A minibinder for a UspA domain-containing protein from Methanosarcinaceae

Target sequence: MTLNNTFQKILIATDGSKYSQNAVLQGMELAKLIGAKVYALYVFNKNAYVPPVLETPIHLGSNWNVMEEMLRKEGDNAIQYAEKVAKDKKIDYEGVVVEGDPASAILEFAEQNKVDIIIMGTLGKGGLERFLLGSVTDKVVRHSKVPVLVVKKQKQN

Starting binder: MEEKAISIFSELIAAILKAKDEKEKEEYKEKVKKFAEKFDEDFEIEFFDSDGKLLFRVRMKKN

Modelled complex:
Amino acid sequence: MTLNNTFQKILIATDGSKYSQNAVLQGMELAKLIGAKVYALYVFNKNAYVPPVLETPIHLGSNWNVMEEMLRKEGDNAIQYAEKVAKDKKIDYEGVVVEGDPASAILEFAEQNKVDIIIMGTLGKGGLERFLLGSVTDKVVRHSKVPVLVVKKQKQN
Amino acid sequence: MEEKAISIFSELIAAILKAKDEKEKEEYKEKVKKFAEKFDEDFEIEFFDSDGKLLFRVRMKKN
């Protein structure tokens, strides 16, 4: 082991997709090896879910509460996979869902919680997986004060 | 990615994080690259240091 505890907290940024699950697996195995706590972070951005060309002449009244609940539930589901893996490996784990711009939220969370390494998957298929697009990853890598591990594109099963 | 591959990459990444100097870090980076050449899976791993410098990029793809 090292002479000091330099790497005690790992942040895994996940969008809950199959494609981000390999980043979760990689991060959890690393956490097990170095004895680190894991944060799994899902960021939702209400603005990113409003189609720019969609005409919305009818406001759904108080349906903002319903939409927010759906987005938060989607976030809760996204971090459940990480929670299951952490339990199986007996890793100290906290799942977190926040609202905001993905790159900013990841960087701010890492700084506020003194995260030592950030782990991300970068490419999703089959939906609006904008959270882990290359532009988000590039911003995080460019501005991170800690090492960043990016797990990209895997062979489909 | 197979569980065995995940475990081996994690060990090498942990070693790079704990490396005392650039020489030791470079030795482990070379081991990552050599191990990746033996893997028959289609994925890519990039590892950046705290200054945004790319430490290594390995692509494991069937030819």

All structures here are computed, and every effect on binding is a prediction from how a model scores the interface, not a measurement.

1. The first mutant combines Ile13Arg, Phe47Tyr and Phe48Leu, and is far inferior by the score to the starting design, which remains the baseline. In that design, Ile13 on the binder's first helix rests against the target's Leu30 and Leu149. On the binder's first strand, Phe47 touches target Ile117, Pro147, Val148 and Leu149, while Phe48 covers target Val141 and Val150. The mutant cannot be placed reliably. Burying a charge and a hydroxyl among these nonpolar residues is plausibly costly, though no single mutation can be blamed.

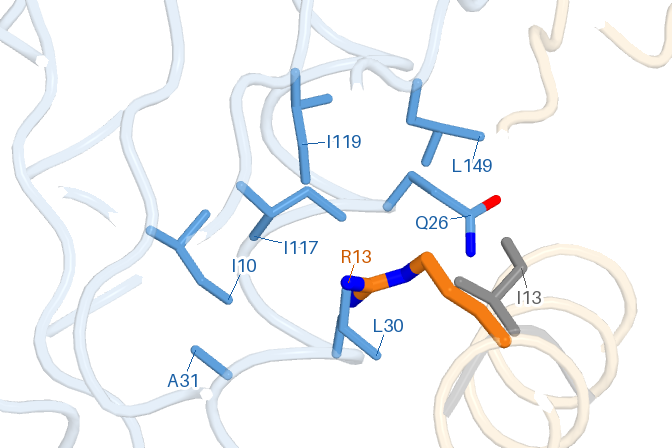
Ile13Arg overlaid on the baseline pose near target Leu30, Ile117 and Leu149, with the old side chain gray, the new one orange and target residues blue. Here and below, any dashes link polar atoms that lie close in one sampled model; the text follows the consensus of the predictions, so the two can differ.

2. With Ile6Arg, Phe39Val and Lys62Gln, the binder is superior by the score, and all three enter the baseline. Arg6, on the helix, keeps isoleucine's contacts with target Leu25 and Gln26, including a backbone hydrogen bond, but no longer packs against Glu29. The binder's Ser10 gains packing and a hydrogen bond with target Leu30. Loop positions 39 and 62 make no lasting contact before or after. A positive charge may suit the neighborhood of target Glu29, but no salt bridge appears and the credit cannot be divided.

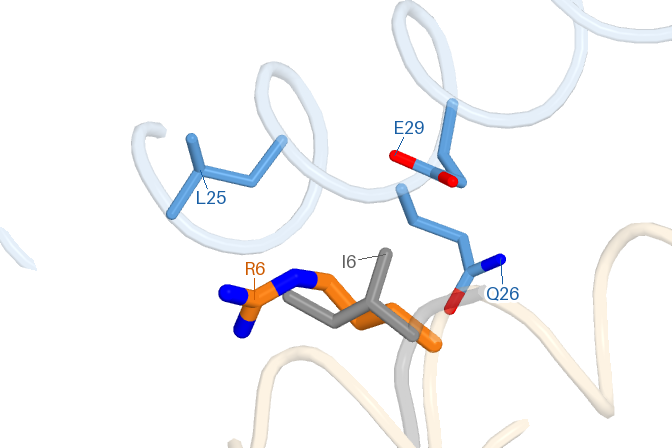
Ile6Arg beside target Leu25, Gln26 and Glu29.

3. Arg6Ser, Glu11Pro and Phe47Asn together prove much inferior, with no dependable pose. They replace the arginine lying on target Leu25 and Gln26, the glutamate touching target Leu33, and the ring that spans four nonpolar target residues. Proline tends to break a helix and asparagine is a poor substitute for a buried phenyl ring, so either could be responsible.

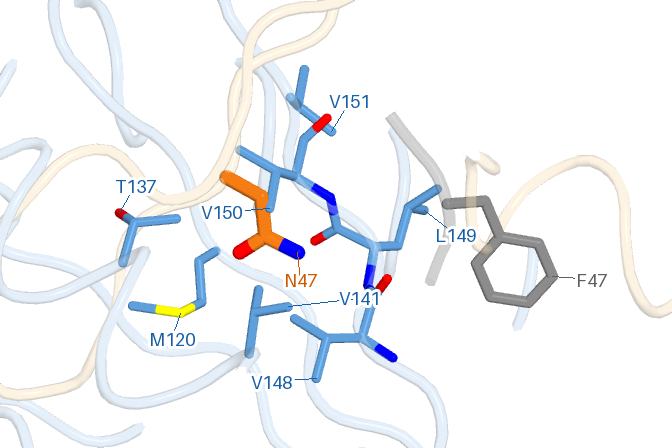
Phe47Asn overlaid on the baseline pose near target Val148, Leu149 and Val150.

4. Lys18Leu, Phe43Tyr and Asp49Tyr give a mutant that scores far below the baseline and has no settled position on the target. The original residues are all marginal: Lys18 on the helix grazes target Asn4 and Ile34, Phe43 on the strand brushes Lys152 and Lys153, and Asp49 in a loop skims Val146 and Pro147. Such light contacts do not explain the loss.

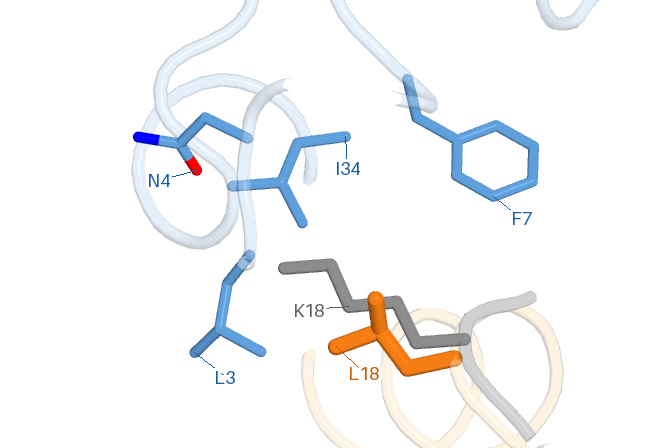
Lys18Leu overlaid on the baseline pose near target Asn4, Phe7 and Ile34.

5. The combination of Phe9Gly, Glu44Ala and Ile45Thr is also inferior by a wide margin, and its binding mode is uncertain. In the baseline, Phe9 only brushes target Gln26, Glu44 pairs backbone to backbone with target Lys152, and Ile45 leans on target Leu149. Glycine may loosen the binder's helix, alanine is a weak strand former, and threonine puts a hydroxyl where a nonpolar contact lay.

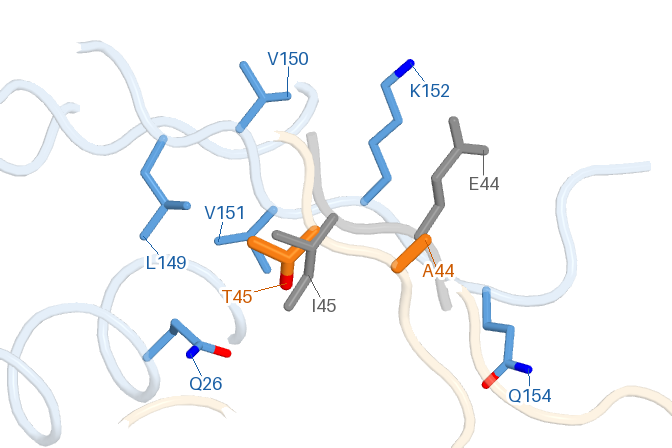
Glu44Ala and Ile45Thr beside target Leu149, Val151 and Lys152.

6. Arg6Lys, Asp42Glu and Glu46Arg leave the score heavily inferior, although the binder still docks. Lys6 retains the arginine's contacts and adds target Glu29, and Glu42, in the loop before the strand, keeps the backbone bond to target Gln154. Arg46 still pairs with the backbone of target Val150 but forfeits the salt bridge to Lys152, and the binder's Ile45 slips off target Leu149. Placing a positive charge beside Lys152 is a likely cause, though it is not tested alone.

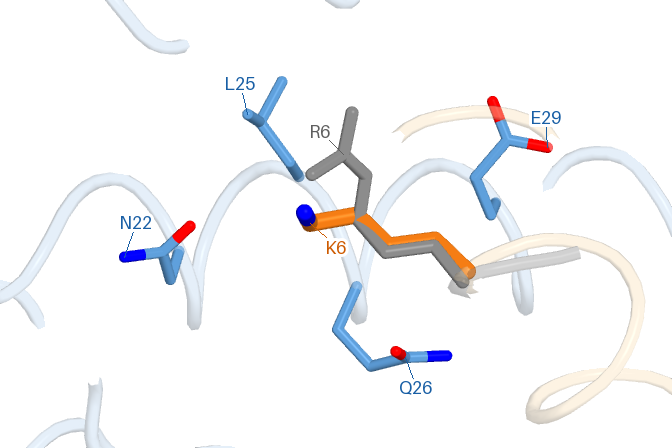
Arg6Lys beside target Asn22, Leu25, Gln26 and Glu29.

7. A mutant carrying Ile45Trp, Glu46Phe and Ser50Gln is markedly inferior. Trp45 reaches beyond target Leu149 to Val151 and Gln26, hydrogen bonding to the latter. Phe46 trades the salt bridge for packing on target Leu133, Val150 and Lys152, while Gln50 touches target Val146 as serine did. Meanwhile, the binder's Ile13 loses target Leu149, and Phe47 loses Ile117 and Val148. The large rings may win their new contacts by displacing their neighbors.

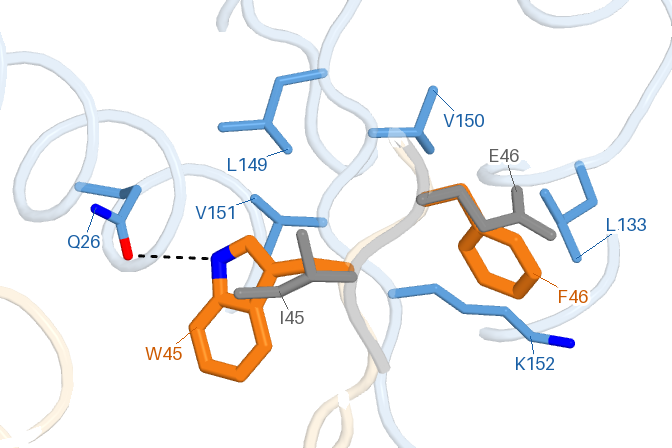
Glu46Phe and Ile45Trp among target Gln26, Leu133, Leu149, Val150 and Lys152.

8. Phe43Tyr alone leaves the score essentially level, and the baseline keeps phenylalanine. The tyrosine brushes target Lys152 and Lys153 as before, and now Gln154 too, while the binder's Ile13 loses touch with target Leu30. A hydroxyl seems tolerable at this polar edge. The result suggests that mutant 4 suffers from its other two mutations, or from the combination.

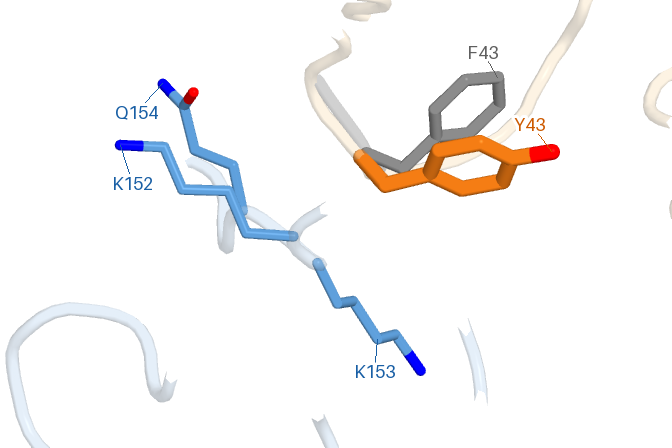
Phe43Tyr beside target Lys152, Lys153 and Gln154.

9. Glu46Tyr, Phe48Leu and Asp49Ser make the binder far inferior by the score. Tyr46 lies on target Val150 without the salt bridge to Lys152. Leu48 keeps target Val141 and the backbone bond to Val148 but no longer reaches Val150, and Ser49 only grazes target Pro147. The binder's Phe47 again gives up target Ile117 and Val148, while Phe43 gains Lys153. Thinner packing around positions 47 and 48 may account for the drop.

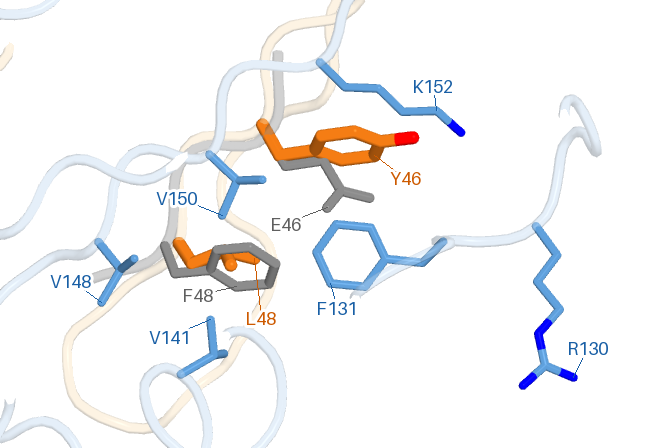
Glu46Tyr and Phe48Leu near target Val141, Val148, Val150 and Lys152.

10. Ile45Leu scores about even with the baseline and is not carried forward. The side chain shifts its contact from target Leu149 to Val151, two residues along the same strand. One aliphatic contact apparently compensates for the other.

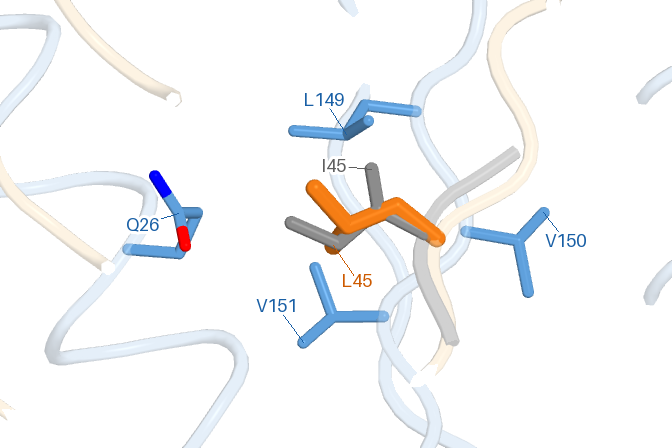
Ile45Leu beside target Leu149, Val150 and Val151.

11. Under Arg6Val, Glu11Asp and Phe48Ile, the score is sharply inferior and no convincing complex forms. The residues replaced touch target Leu25 and Gln26, Leu33, and Val141 and Val150, respectively. Valine and aspartate are both poorer helix formers than their predecessors, and isoleucine lacks the reach of the ring at position 48. Any of these could contribute.

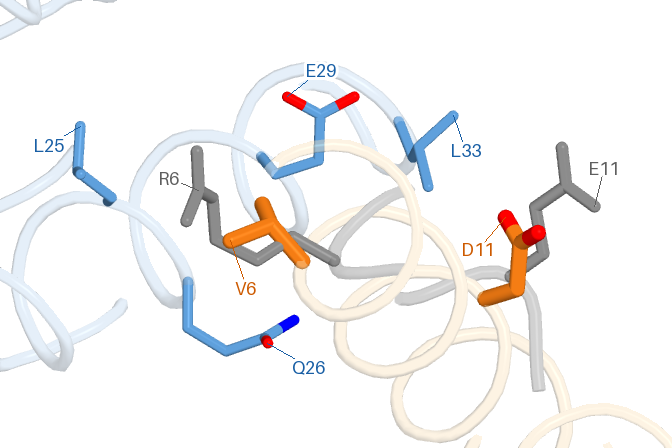
Arg6Val and Glu11Asp overlaid on the baseline pose near target Leu25, Gln26, Glu29 and Leu33.

12. Ala14Leu by itself is superior by the score and joins the baseline. The alanine on the helix scarcely reaches target Leu30 and Ile34, whereas leucine sits against Leu33 and Ile34. It probably fills a nonpolar gap while preserving the helix. The binder's Arg6 also picks up target Glu29. Ile13 loses target Leu30 and Phe47 loses target Ile117, so neither of those contacts appears indispensable.

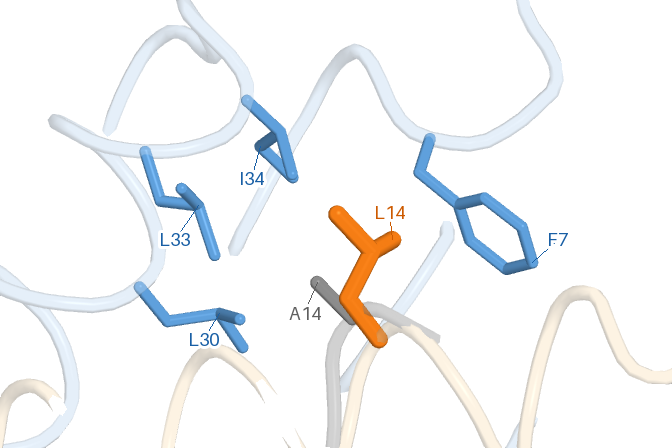
Ala14Leu among target Phe7, Leu30, Leu33 and Ile34.

13. Adding Ile45Val, Glu46Leu and Met60Phe yields a superior mutant, which becomes the baseline. Val45 stays on target Leu149. Leu46 keeps the backbone bond to target Val150 and packs against Lys152 in place of the salt bridge, which is evidently dispensable. Phe60, in a loop where methionine had no lasting contact, forms a backbone hydrogen bond with target Gln154. Elsewhere, the binder's Glu3 and Asp42 gain salt bridges to target Lys32 and Lys18, respectively, and Phe9 settles on target Gln26. The benefit may come from an overall better fit, and no one mutation can claim it.

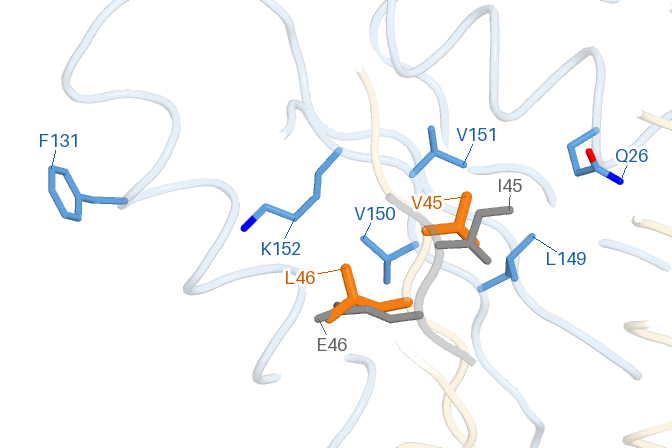
Glu46Leu and Ile45Val beside target Leu149, Val150, Val151 and Lys152.

14. Ser10Arg, Glu44Ile and Phe60Met send the score far below the baseline, leaving no trustworthy pose. Ser10 fits closely against the target helix, hydrogen bonding to Gln26 and the backbone of Leu30, and arginine may be too large there. Glu44 lies along target Lys152 and Gln154, polar neighbors that may suit isoleucine less well. Reverting position 60 also replaces the residue bonded to target Gln154.

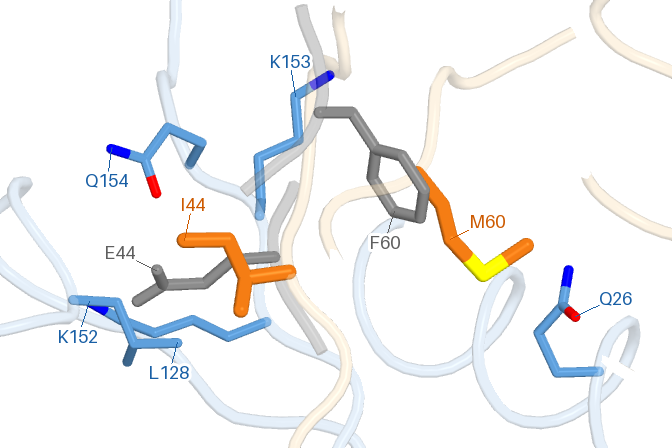
Glu44Ile and Phe60Met near target Lys152, Lys153 and Gln154.

15. The single mutation Ile13Thr is greatly inferior by the score. Isoleucine reaches from the binder's helix to Leu149 on the target strand, while the shorter, more polar threonine holds no lasting contact. Position 13 therefore seems to need a sizable nonpolar side chain, which also fits the result with arginine in mutant 1.

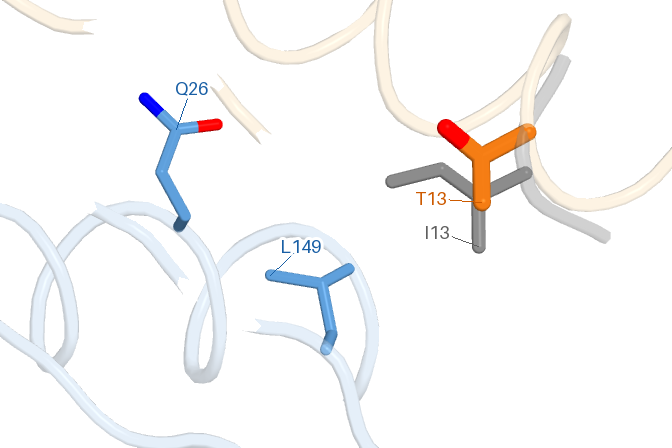
Ile13Thr near target Gln26 and Leu149.

16. Leu46Ile comes out inferior, though less severely. The backbone bond to target Val150 survives, but the packing against Lys152 does not. Contact with target Gln154 also passes from the binder's Gln62 to Arg59. Since the two side chains are isomers, shape is the probable cause: isoleucine branches closer to the backbone and may not extend to the lysine.

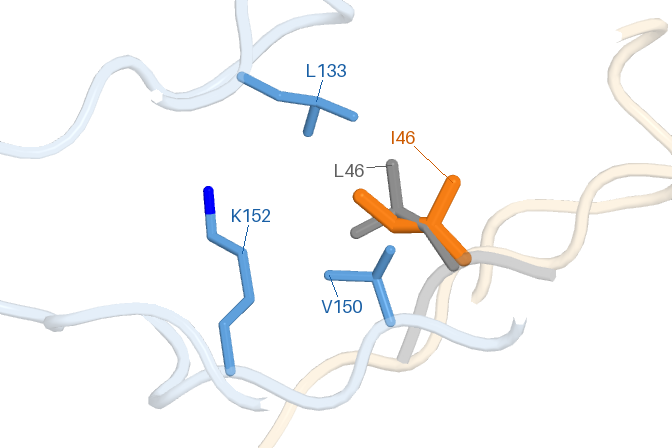
Leu46Ile beside target Leu133, Val150 and Lys152.

The best design is mutant 13, which carries Ile6Arg, Ala14Leu, Phe39Val, Ile45Val, Glu46Leu, Met60Phe and Lys62Gln. It is far superior to the start by the score, and its interface is predicted with confidence.

Final binder: MEEKARSIFSELILAILKAKDEKEKEEYKEKVKKFAEKVDEDFEVLFFDSDGKLLFRVRFKQN

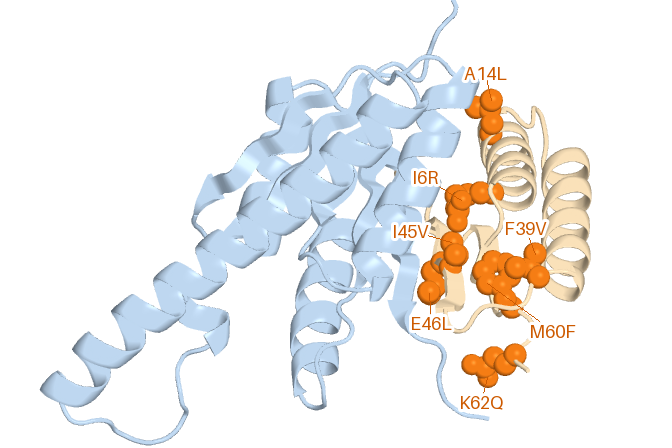
The final complex, with the target pale blue, the binder pale orange and side chains that differ from the start as orange spheres.

The predictions favor a binder that lays a helix along target residues 25 to 34 and pairs a strand with the backbone of target Val148, Val150 and Lys152. On the binder's helix, the clearest preferences are isoleucine at 13, against target Leu149, and leucine at 14, against Leu33 and Ile34. Leu17 extends this nonpolar face to target Phe7 and Pro147. The best design also keeps the small hydrogen-bonding Ser10, and a long Arg6 across target Leu25, Gln26 and Glu29.

On the binder's strand, the predictions favor a modest aliphatic residue at 45, leucine over isoleucine at 46, and phenylalanine at 47 and 48, covering the target from Pro147 to Val150 along with Ile117 and Val141. At the rim, the binder's Glu3 pairs with target Lys32 and Lys89, and Asp42 with Lys18.

The main thing to avoid is a short or polar residue at binder position 13. On weaker evidence, since these mutations are tested only in groups, the predictions also disfavor replacing either phenylalanine at 47 or 48, aromatic rings at 45 or 46, arginine at 10 or 46, and glycine or proline within the helix.